The nanobody covered a surface formed by a proline-containing loop, neighbouring strands and two helical stretches of its target, a nuclear transport factor 2 family protein from Kineosporia (the sequence may be a single domain of it). Every structure and every effect on binding described here came from a prediction model, so they are plausible estimates and not measurements.

Target sequence: MMSSVLEDLVQASTVSPVAMREVLARYLADEIEVRHQPADPTDGVYPAKTLLEALAQREELFTTLMPDYAETSRVSGDGDEITVELNLTGTLPDGTAIDVRGTDVVLVREGRIVRLTGSFDAEQMRPLVQALQG

Starting nanobody: DVQLVESGGGSVQAGGSLRLSCAASGRTSNAFGLAWFRQAPGKEREFVVAISFLSFMISYADSVKGRFTISVDNAKDTVYLQMNSLKPEDTAVYYCAADEDGTASVDELEYWGLGTQVTVSS

Modelled complex:
């Protein structure tokens, strides 16, 4: 039985962020378009390996900063356009609670992921970004 | 609110290496990304590299890909630009700049350092 990108993402979302990245590794096209909303200077086309390394680095940084860091997701959509709703939680060293909502839209063509468009609520994200910078 | 201080510039011969630093001082609390630009005498300021602190994606200008590497030291509030295989064409004042609001294109970065000179001789 062959699985689809959507089916595998739905299953992985019930397991872990590592499982989600493993699905991405299976299905990413060799080059992938990464967009942000709002757009930023790093929007562009990247080798799949570059994206996977960036996501792993982000998780490591957040986990180092917040030992209780957790990322949960809910996946919906159809075979061509998949929405991944994200919730990032944790406690900063100063006791501030982090509860950030985000959305990634995953565009699929010919069974491969060709574009990710991500957004996080900027106000919810700000305390986390500030803490990472010092 | 945000103060950026570049350092690490200097003179090297072609083929050499330098590492630039961009240190944030004061309050850096709103930056969602950081970029390096450069400006040679008589030329317009040109994009070199940017990093997003939201996604950790990095975008390099074509002229520096494979030779320059940006990295972040979160323990020290410092972003580094490792410049290898330097060419005379890389001679410029290098500036770091930061996006406070998370809404800015490259053209709308709010905070800029004073710059550090890089000179590459033949």
């Amino acid at each position: 039985m062959m699985s689809s990108v959507l089916e595998d993402l739905v299953q992985a979302s019930t397991v872990s962020p590592v499982a989600m990245r493993e699905v991405l590794a299976r299905y990413l096209a060799d080059e992938i378009e990464v967009r942000h909303q709002p757009a930023d200077p790093t929007d562009g086309v990247y080798p799949a390996k570059t994206l996977l390394e960036a996501l792993a680095q982000r998780e490591e940084l957040f986990t180092t900063l917040m030992p209780d860091y957790a990322e949960t997701s809910r996946v919906s959509g159809d075979g061509d356009e998949i929405t991944v709703e994200l919730n990032l939680t944790g406690t900063l060293p100063d006791g501030t609670a982090i509860d950030v909502r985000g959305t990634d839209v995953v565009l699929v063509r010919e069974g491969r992921i060709v574009r990710l468009t991500g957004s996080f609520d900027a106000e919810q994200m700000r305390p986390l970004v500030q803490a990472l910078q010092g | 609110d945000v103060q950026l201080v570049e350092s690490g510039g200097g003179s090297v011969q072609a083929g050499g290496s330098l590492r630039l630093s961009c240190a944030a001082s004061g309050r850096t609390s709103n930056a969602f990304g950081l970029a390096w630009f450069r400006q040679a005498p008589g030329k317009e300021r040109e994009f070199v590299v940017a990093i997003s602190f939201l996604s950790f994606m990095i975008s390099y200008a074509d002229s520096v890909k494979g030779r320059f590497t940006i990295s972040v030291d979160n323990a020290k509030d410092t972003v580094y630009l490792q410049m290898n295989s330097l060419k005379p064409e890389d001679t410029a004042v290098y500036y770091c700049a930061a996006d406070e609001d998370g809404t800015a294109s490259v053209d709308e970065l709010e905070y800029w350092g004073l710059g550090t000179q890089v000179t590459v001789s033949s």

Residues are numbered sequentially along each chain, not by an antibody scheme. At the start, CDR2 made most of the contacts. Binder A50 and S52 lay against target P41 and T42 in the loop, S55 hydrogen-bonded to target H36, F56 rested on target R58 and L61, and M57 on target V34, Y46 and L51. Along the target's C-terminal helix, binder L54 met M125, E100 met R126, S29 met Q130 and F53 met Q133. Each round mutated the incumbent, the best design up to that point, and was compared with it.

Round 1 tried E100->W in CDR3, which was predicted to be harmless but no help. The hydrogen bond from this position to target R126 used the binder's backbone, so it survived the change of side chain. The indole found no partner of its own, and although binder N30 gained contact with target Q130, the starting design remained the incumbent.

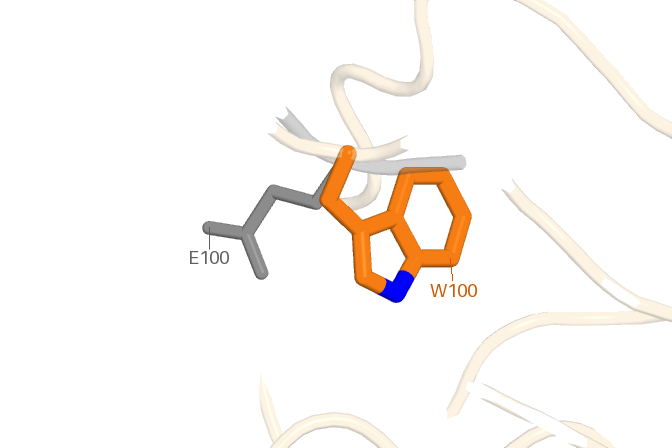
E100->W, with no target residue near enough to draw; in the close-ups the old side chain is gray, the new one orange and target residues blue. Each close-up shows one of several predicted models, with close polar atoms joined by dashes; the description keeps to bonds found in a majority of the models.

In round 2, L34->Y in CDR1 greatly increased predicted affinity. The leucine had made no consistent contact with the target, and the tyrosine only grazed target Q133, too little to explain the gain directly. The whole pose shifted, however: binder S55 traded its hydrogen bond to target H36 for one to T42, M57 also settled on T42, and N30 reached target Q130. The larger ring may have reshaped the support for the binding loops. The Y34 design became the incumbent.

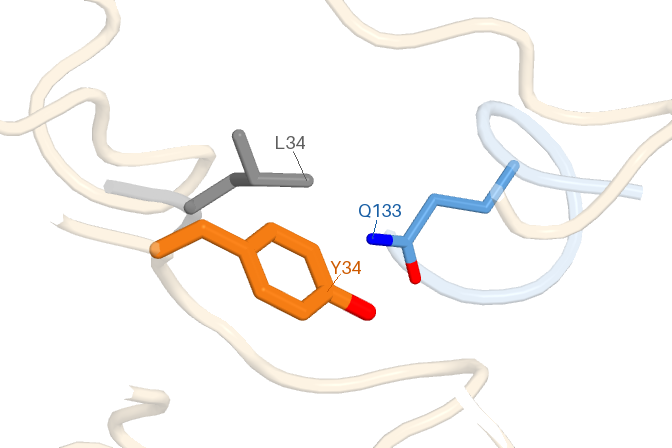
L34->Y, with target Q133.

Round 3 combined L54->K/S105->G, and the result was expected to be a stronger binder. In CDR2, L54 had leaned on target M125. The lysine turned to the target's loop, forming a salt bridge with D40 and hydrogen bonds to the backbone of P38 and A39. An acidic side chain beside backbone carbonyls is a natural site for an ammonium group. CDR3 position 105 only skimmed target A39, D40 and P41, as serine or glycine. The contacts pointed to the lysine, though the two mutations were not separated, and both were carried forward.

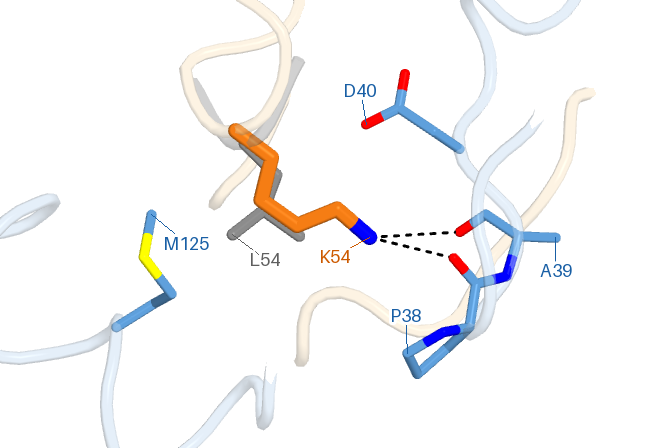
L54->K, with target P38, A39, D40 and M125.

With F32->W/F53->D/M57->I in round 4, predicted affinity fell sharply, and the complex could not be modelled with confidence. In the incumbent, binder F32 lay across target A122, M125, R126 and V129, F53 against target Q133, and M57 against target T42, Y46 and T50. A bigger ring, a charge in place of an aromatic and a branched chain in place of a flexible one could each have spoiled the fit. None was kept.

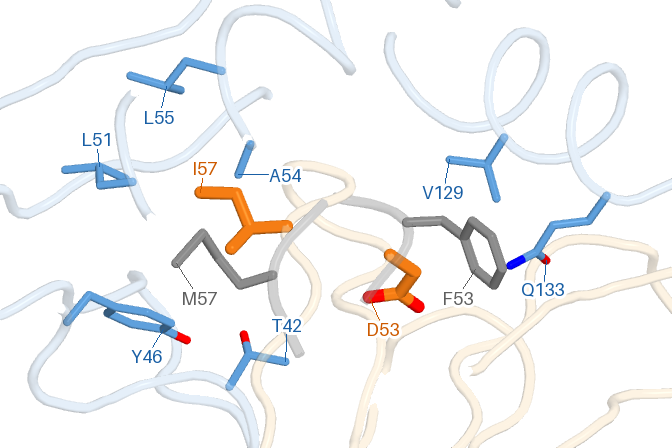
M57->I and F53->D, with target T42, Y46, L51, A54, L55, V129 and Q133.

The N30->W/M57->Y design of round 5 underperformed in silico. Both aromatics touched more of the target: W30 added R126 and Q133 to the original Q130, and Y57 spread over V34, H36, T42, Y46, L51 and A54. Meanwhile, binder F32 lost target M125, and E100 lost the salt bridge to target R126 that it had in the incumbent. The added bulk may have disturbed the seating elsewhere, and the pair was dropped.

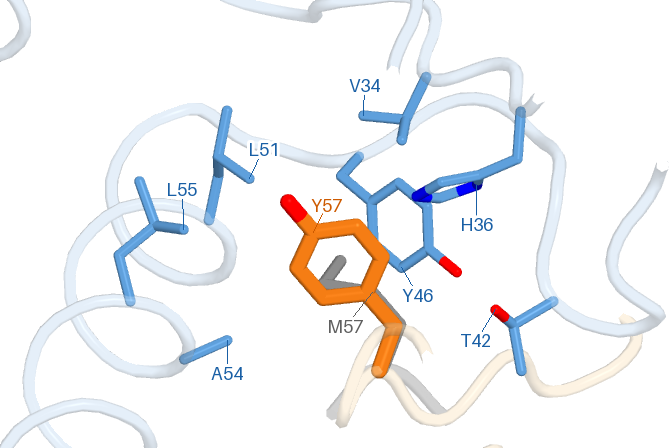
M57->Y, with target V34, H36, T42, Y46, L51, A54 and L55.

Round 6, N30->D, left predicted affinity essentially unchanged. The similarly sized aspartate stayed against target Q130, added a hydrogen bond to it and made a backbone hydrogen bond to target Q133. Such bonds near the edge of an interface compete with water, which may be why they brought no gain. The incumbent kept N30.

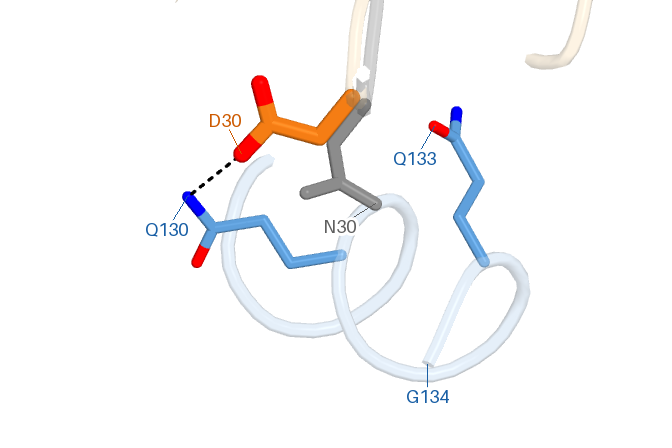
N30->D, with target Q130, Q133 and G134.

Round 7 introduced S29->N/S55->P/G102->R, a set predicted to be very harmful. No reliable pose emerged. Binder S29 had had no lasting contact in the incumbent, S55 had hydrogen-bonded to target T42, and G102 had lain loosely by target P38, A39 and A122. Proline removes a hydroxyl and constrains the backbone, while arginine needs far more room than glycine. The cause could not be isolated, and all three were discarded.

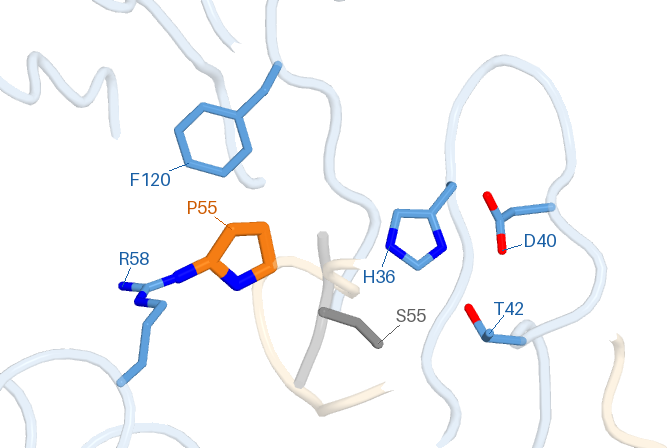
S55->P, with target H36, D40, T42, R58 and F120.

F32->G/D99->N/E100->S, in round 8, was expected to give a much weaker binder. Glycine gave up the contacts of F32 along the target's C-terminal helix and only brushed D40 and P41. N99 removed a negative charge near target D40 but lost the contact with P41, and S100 no longer engaged target R126. The pose moved, and binder A31 and F53 both let go of target Q133. Losing the phenyl ring was a plausible cause, though it was not tested alone. The incumbent stood.

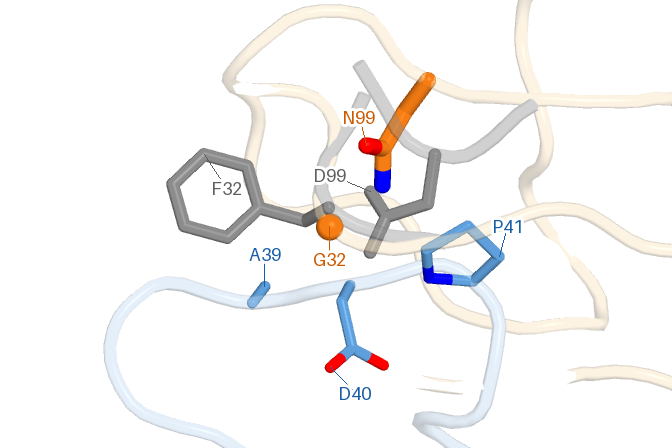
F32->G and D99->N, with the old binder laid onto the new pose and target A39, D40 and P41 drawn.

In round 9, E100->L performed on a par with the incumbent in silico and was not adopted. Leucine lost the salt bridge to target R126 but kept the backbone hydrogen bond. Together with the tryptophan of round 1, this suggested that the charge at binder position 100 contributed little.

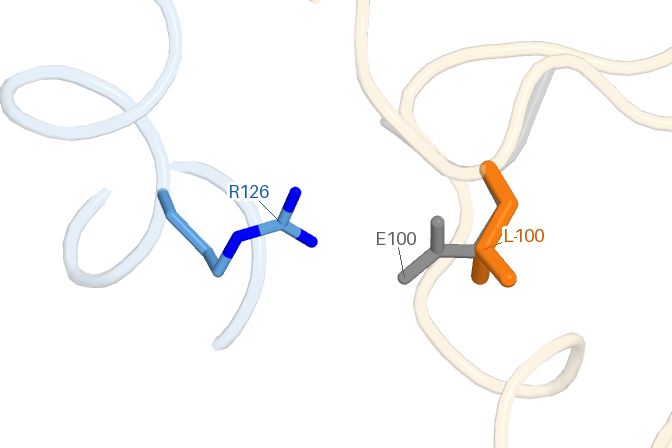
E100->L, with target R126.

Round 10 tested N30->Y/I51->R/S52->Q, and predicted affinity decreased steeply. Y30 reached target Q133 as well as Q130, while R51, like the isoleucine, hardly met target T42. Q52 lay on target D40 and T42 but lacked the serine's hydrogen bond to D40. Binder K54 also lost its bond to the backbone of target P38, and D99 left target P41. Longer side chains may have crowded the polar contacts around the target's loop, and the set was rejected.

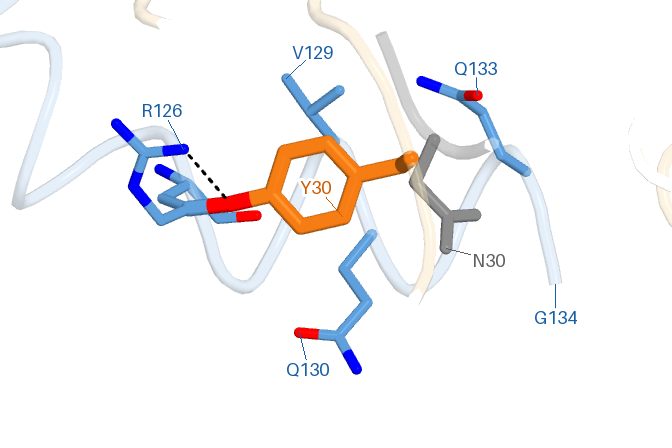
N30->Y, with target R126, V129, Q130, Q133 and G134.

The round 11 design, F56->L/E100->L/V106->A, outperformed the incumbent in silico. L56 met the same target residues as the phenylalanine, R58, L61, F62 and L132, a largely hydrophobic patch that suits leucine. L100 now barely reached target R126, and binder D101 took over the salt bridge. A106, like the valine, only grazed target D40 and P41. Binder F53 gained target V129 and M57 gained target A54, while K54 lost its salt bridge to target D40 and D99 moved away from that like charge. Since E100->L alone had been neutral, the benefit probably involved one or both of the smaller side chains at 56 and 106. All three mutations entered the incumbent.

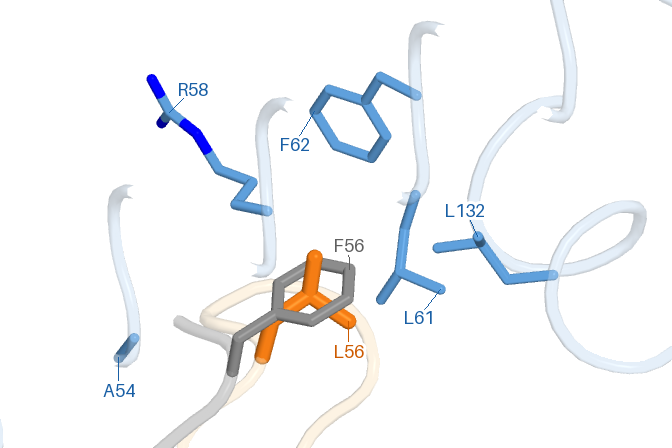
F56->L, with target A54, R58, L61, F62 and L132.

For round 12, N30->L/L100->E/G102->L was predicted to be strongly harmful. L30 no longer rested on target Q130, making only a backbone hydrogen bond to Q133. The restored E100 did not recover its salt bridge, and L102 made no lasting contact. Binder K54 lost its bonds to the backbone of target P38 and A39, and S55 swung from target T42 back to H36. As in round 7, replacing G102 accompanied a large loss, hinting that CDR3 needed a small or flexible residue there. Nothing was retained.

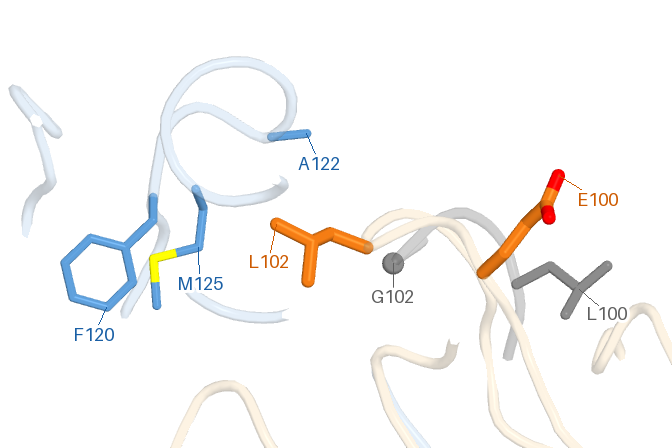
G102->L and L100->E, with target F120, A122 and M125.

A106->W, in round 13, lowered predicted affinity. The tryptophan pressed on target P41, which alanine had scarcely touched, but the salt bridge from binder D101 to target R126 disappeared. Fitting the large ring may have displaced CDR3, so A106 stayed.

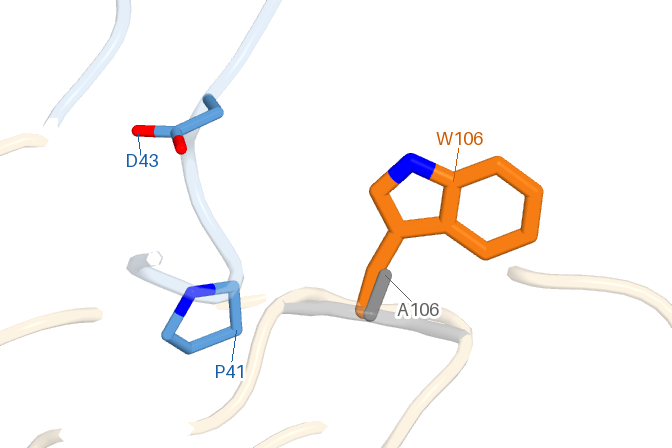
A106->W, with target P41 and D43.

Round 14 paired M57->S/A104->W, which underperformed badly in silico. Serine hydrogen-bonded to target T42 but abandoned the hydrophobic surface of Y46, L51 and A54. W104 lay on target D40 and P41 without the backbone-to-backbone hydrogen bond that A104 had made with A39. Binder D99 lost target P41, and D101 again lost R126. Either exchange could have been costly, and neither was kept.

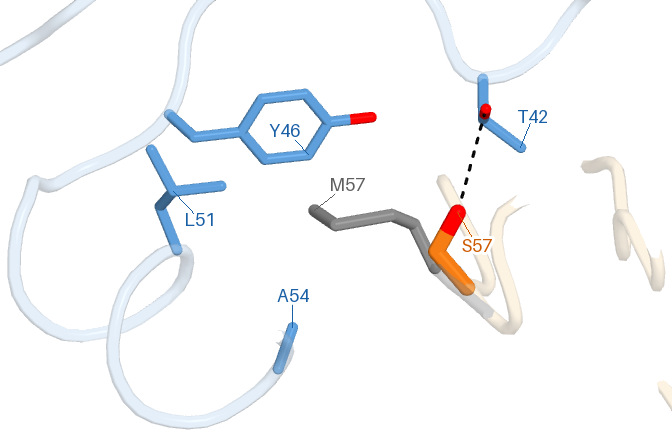
M57->S, with target T42, Y46, L51 and A54.

In round 15, K54->L/L56->I/G105->S was expected to make a far weaker binder. L54 left the target's loop for M125 and V129, giving up the lysine's hydrogen bonds. I56 held only target R58, losing L61, F62 and L132, perhaps because its branch sits closer to the backbone than leucine's. Position 105 remained marginal. Binder F32 lost target M125, F53 lost V129 and D101 lost R126. The mutations, two of them reversals of round 3, were dropped.

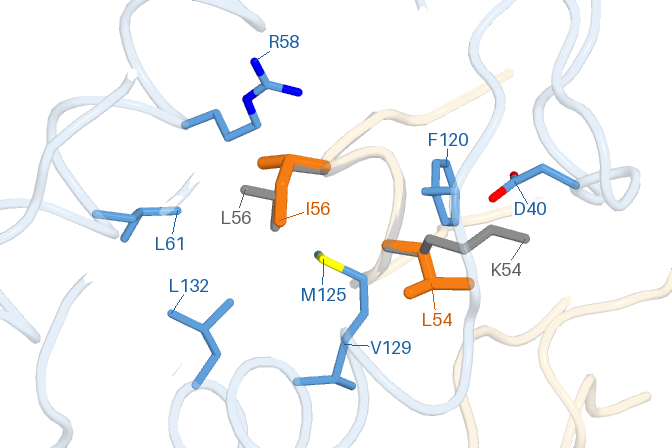
K54->L and L56->I, with target D40, R58, L61, F120, M125, V129 and L132.

Round 16 made I58->V in CDR2, with no appreciable effect on predicted affinity. Both side chains only skirted target T42 and Y46, so the missing methylene seemingly had little to do. The incumbent was unchanged.

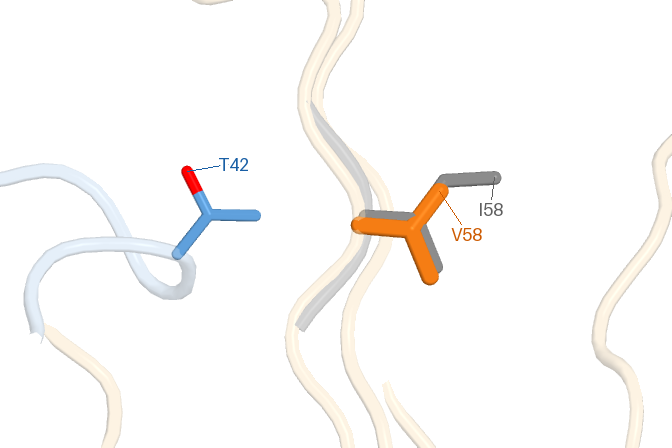
I58->V, with target T42.

The best design overall was that of round 11, carrying L34->Y/L54->K/F56->L/E100->L/S105->G/V106->A. Its interface was modelled with confidence, and it was expected to be a much stronger binder than the starting nanobody.

Final nanobody: DVQLVESGGGSVQAGGSLRLSCAASGRTSNAFGYAWFRQAPGKEREFVVAISFKSLMISYADSVKGRFTISVDNAKDTVYLQMNSLKPEDTAVYYCAADLDGTAGADELEYWGLGTQVTVSS

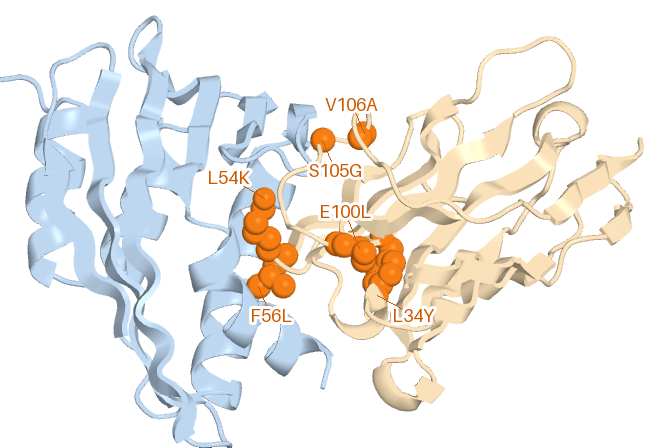
The whole final complex, with the target pale blue, the binder pale orange and the side chains that differ from the start as orange spheres.

The predictions favored a binder that held three parts of this target together. The loop from P38 to T42 called for precise polar contacts: binder K54 to the backbone of P38 and A39, S52 to D40, S55 to T42, and the A104 backbone to A39. The hydrophobic patches suited moderately sized nonpolar side chains, with binder M57 on target Y46, L51 and A54, and L56 on R58, L61, F62 and L132. The C-terminal helix was best served by binder F32 and F53 around M125, V129 and Q133, with acidic D101 facing R126. Tyrosine at binder position 34 gave the clearest single gain, apparently by changing the pose. Binder position 100 tolerated glutamate, leucine or tryptophan, and conservative changes at 30 and 58 mattered little.

The predictions disfavored tryptophan at binder position 106. They also argued against replacing F32, K54, M57, G102 or A104, or putting isoleucine at 56, although that evidence came only from combined mutations. Extra contact from a bulky side chain was not worth having when it cost the hydrogen bonds to the target's loop or the binder's hold on the C-terminal helix.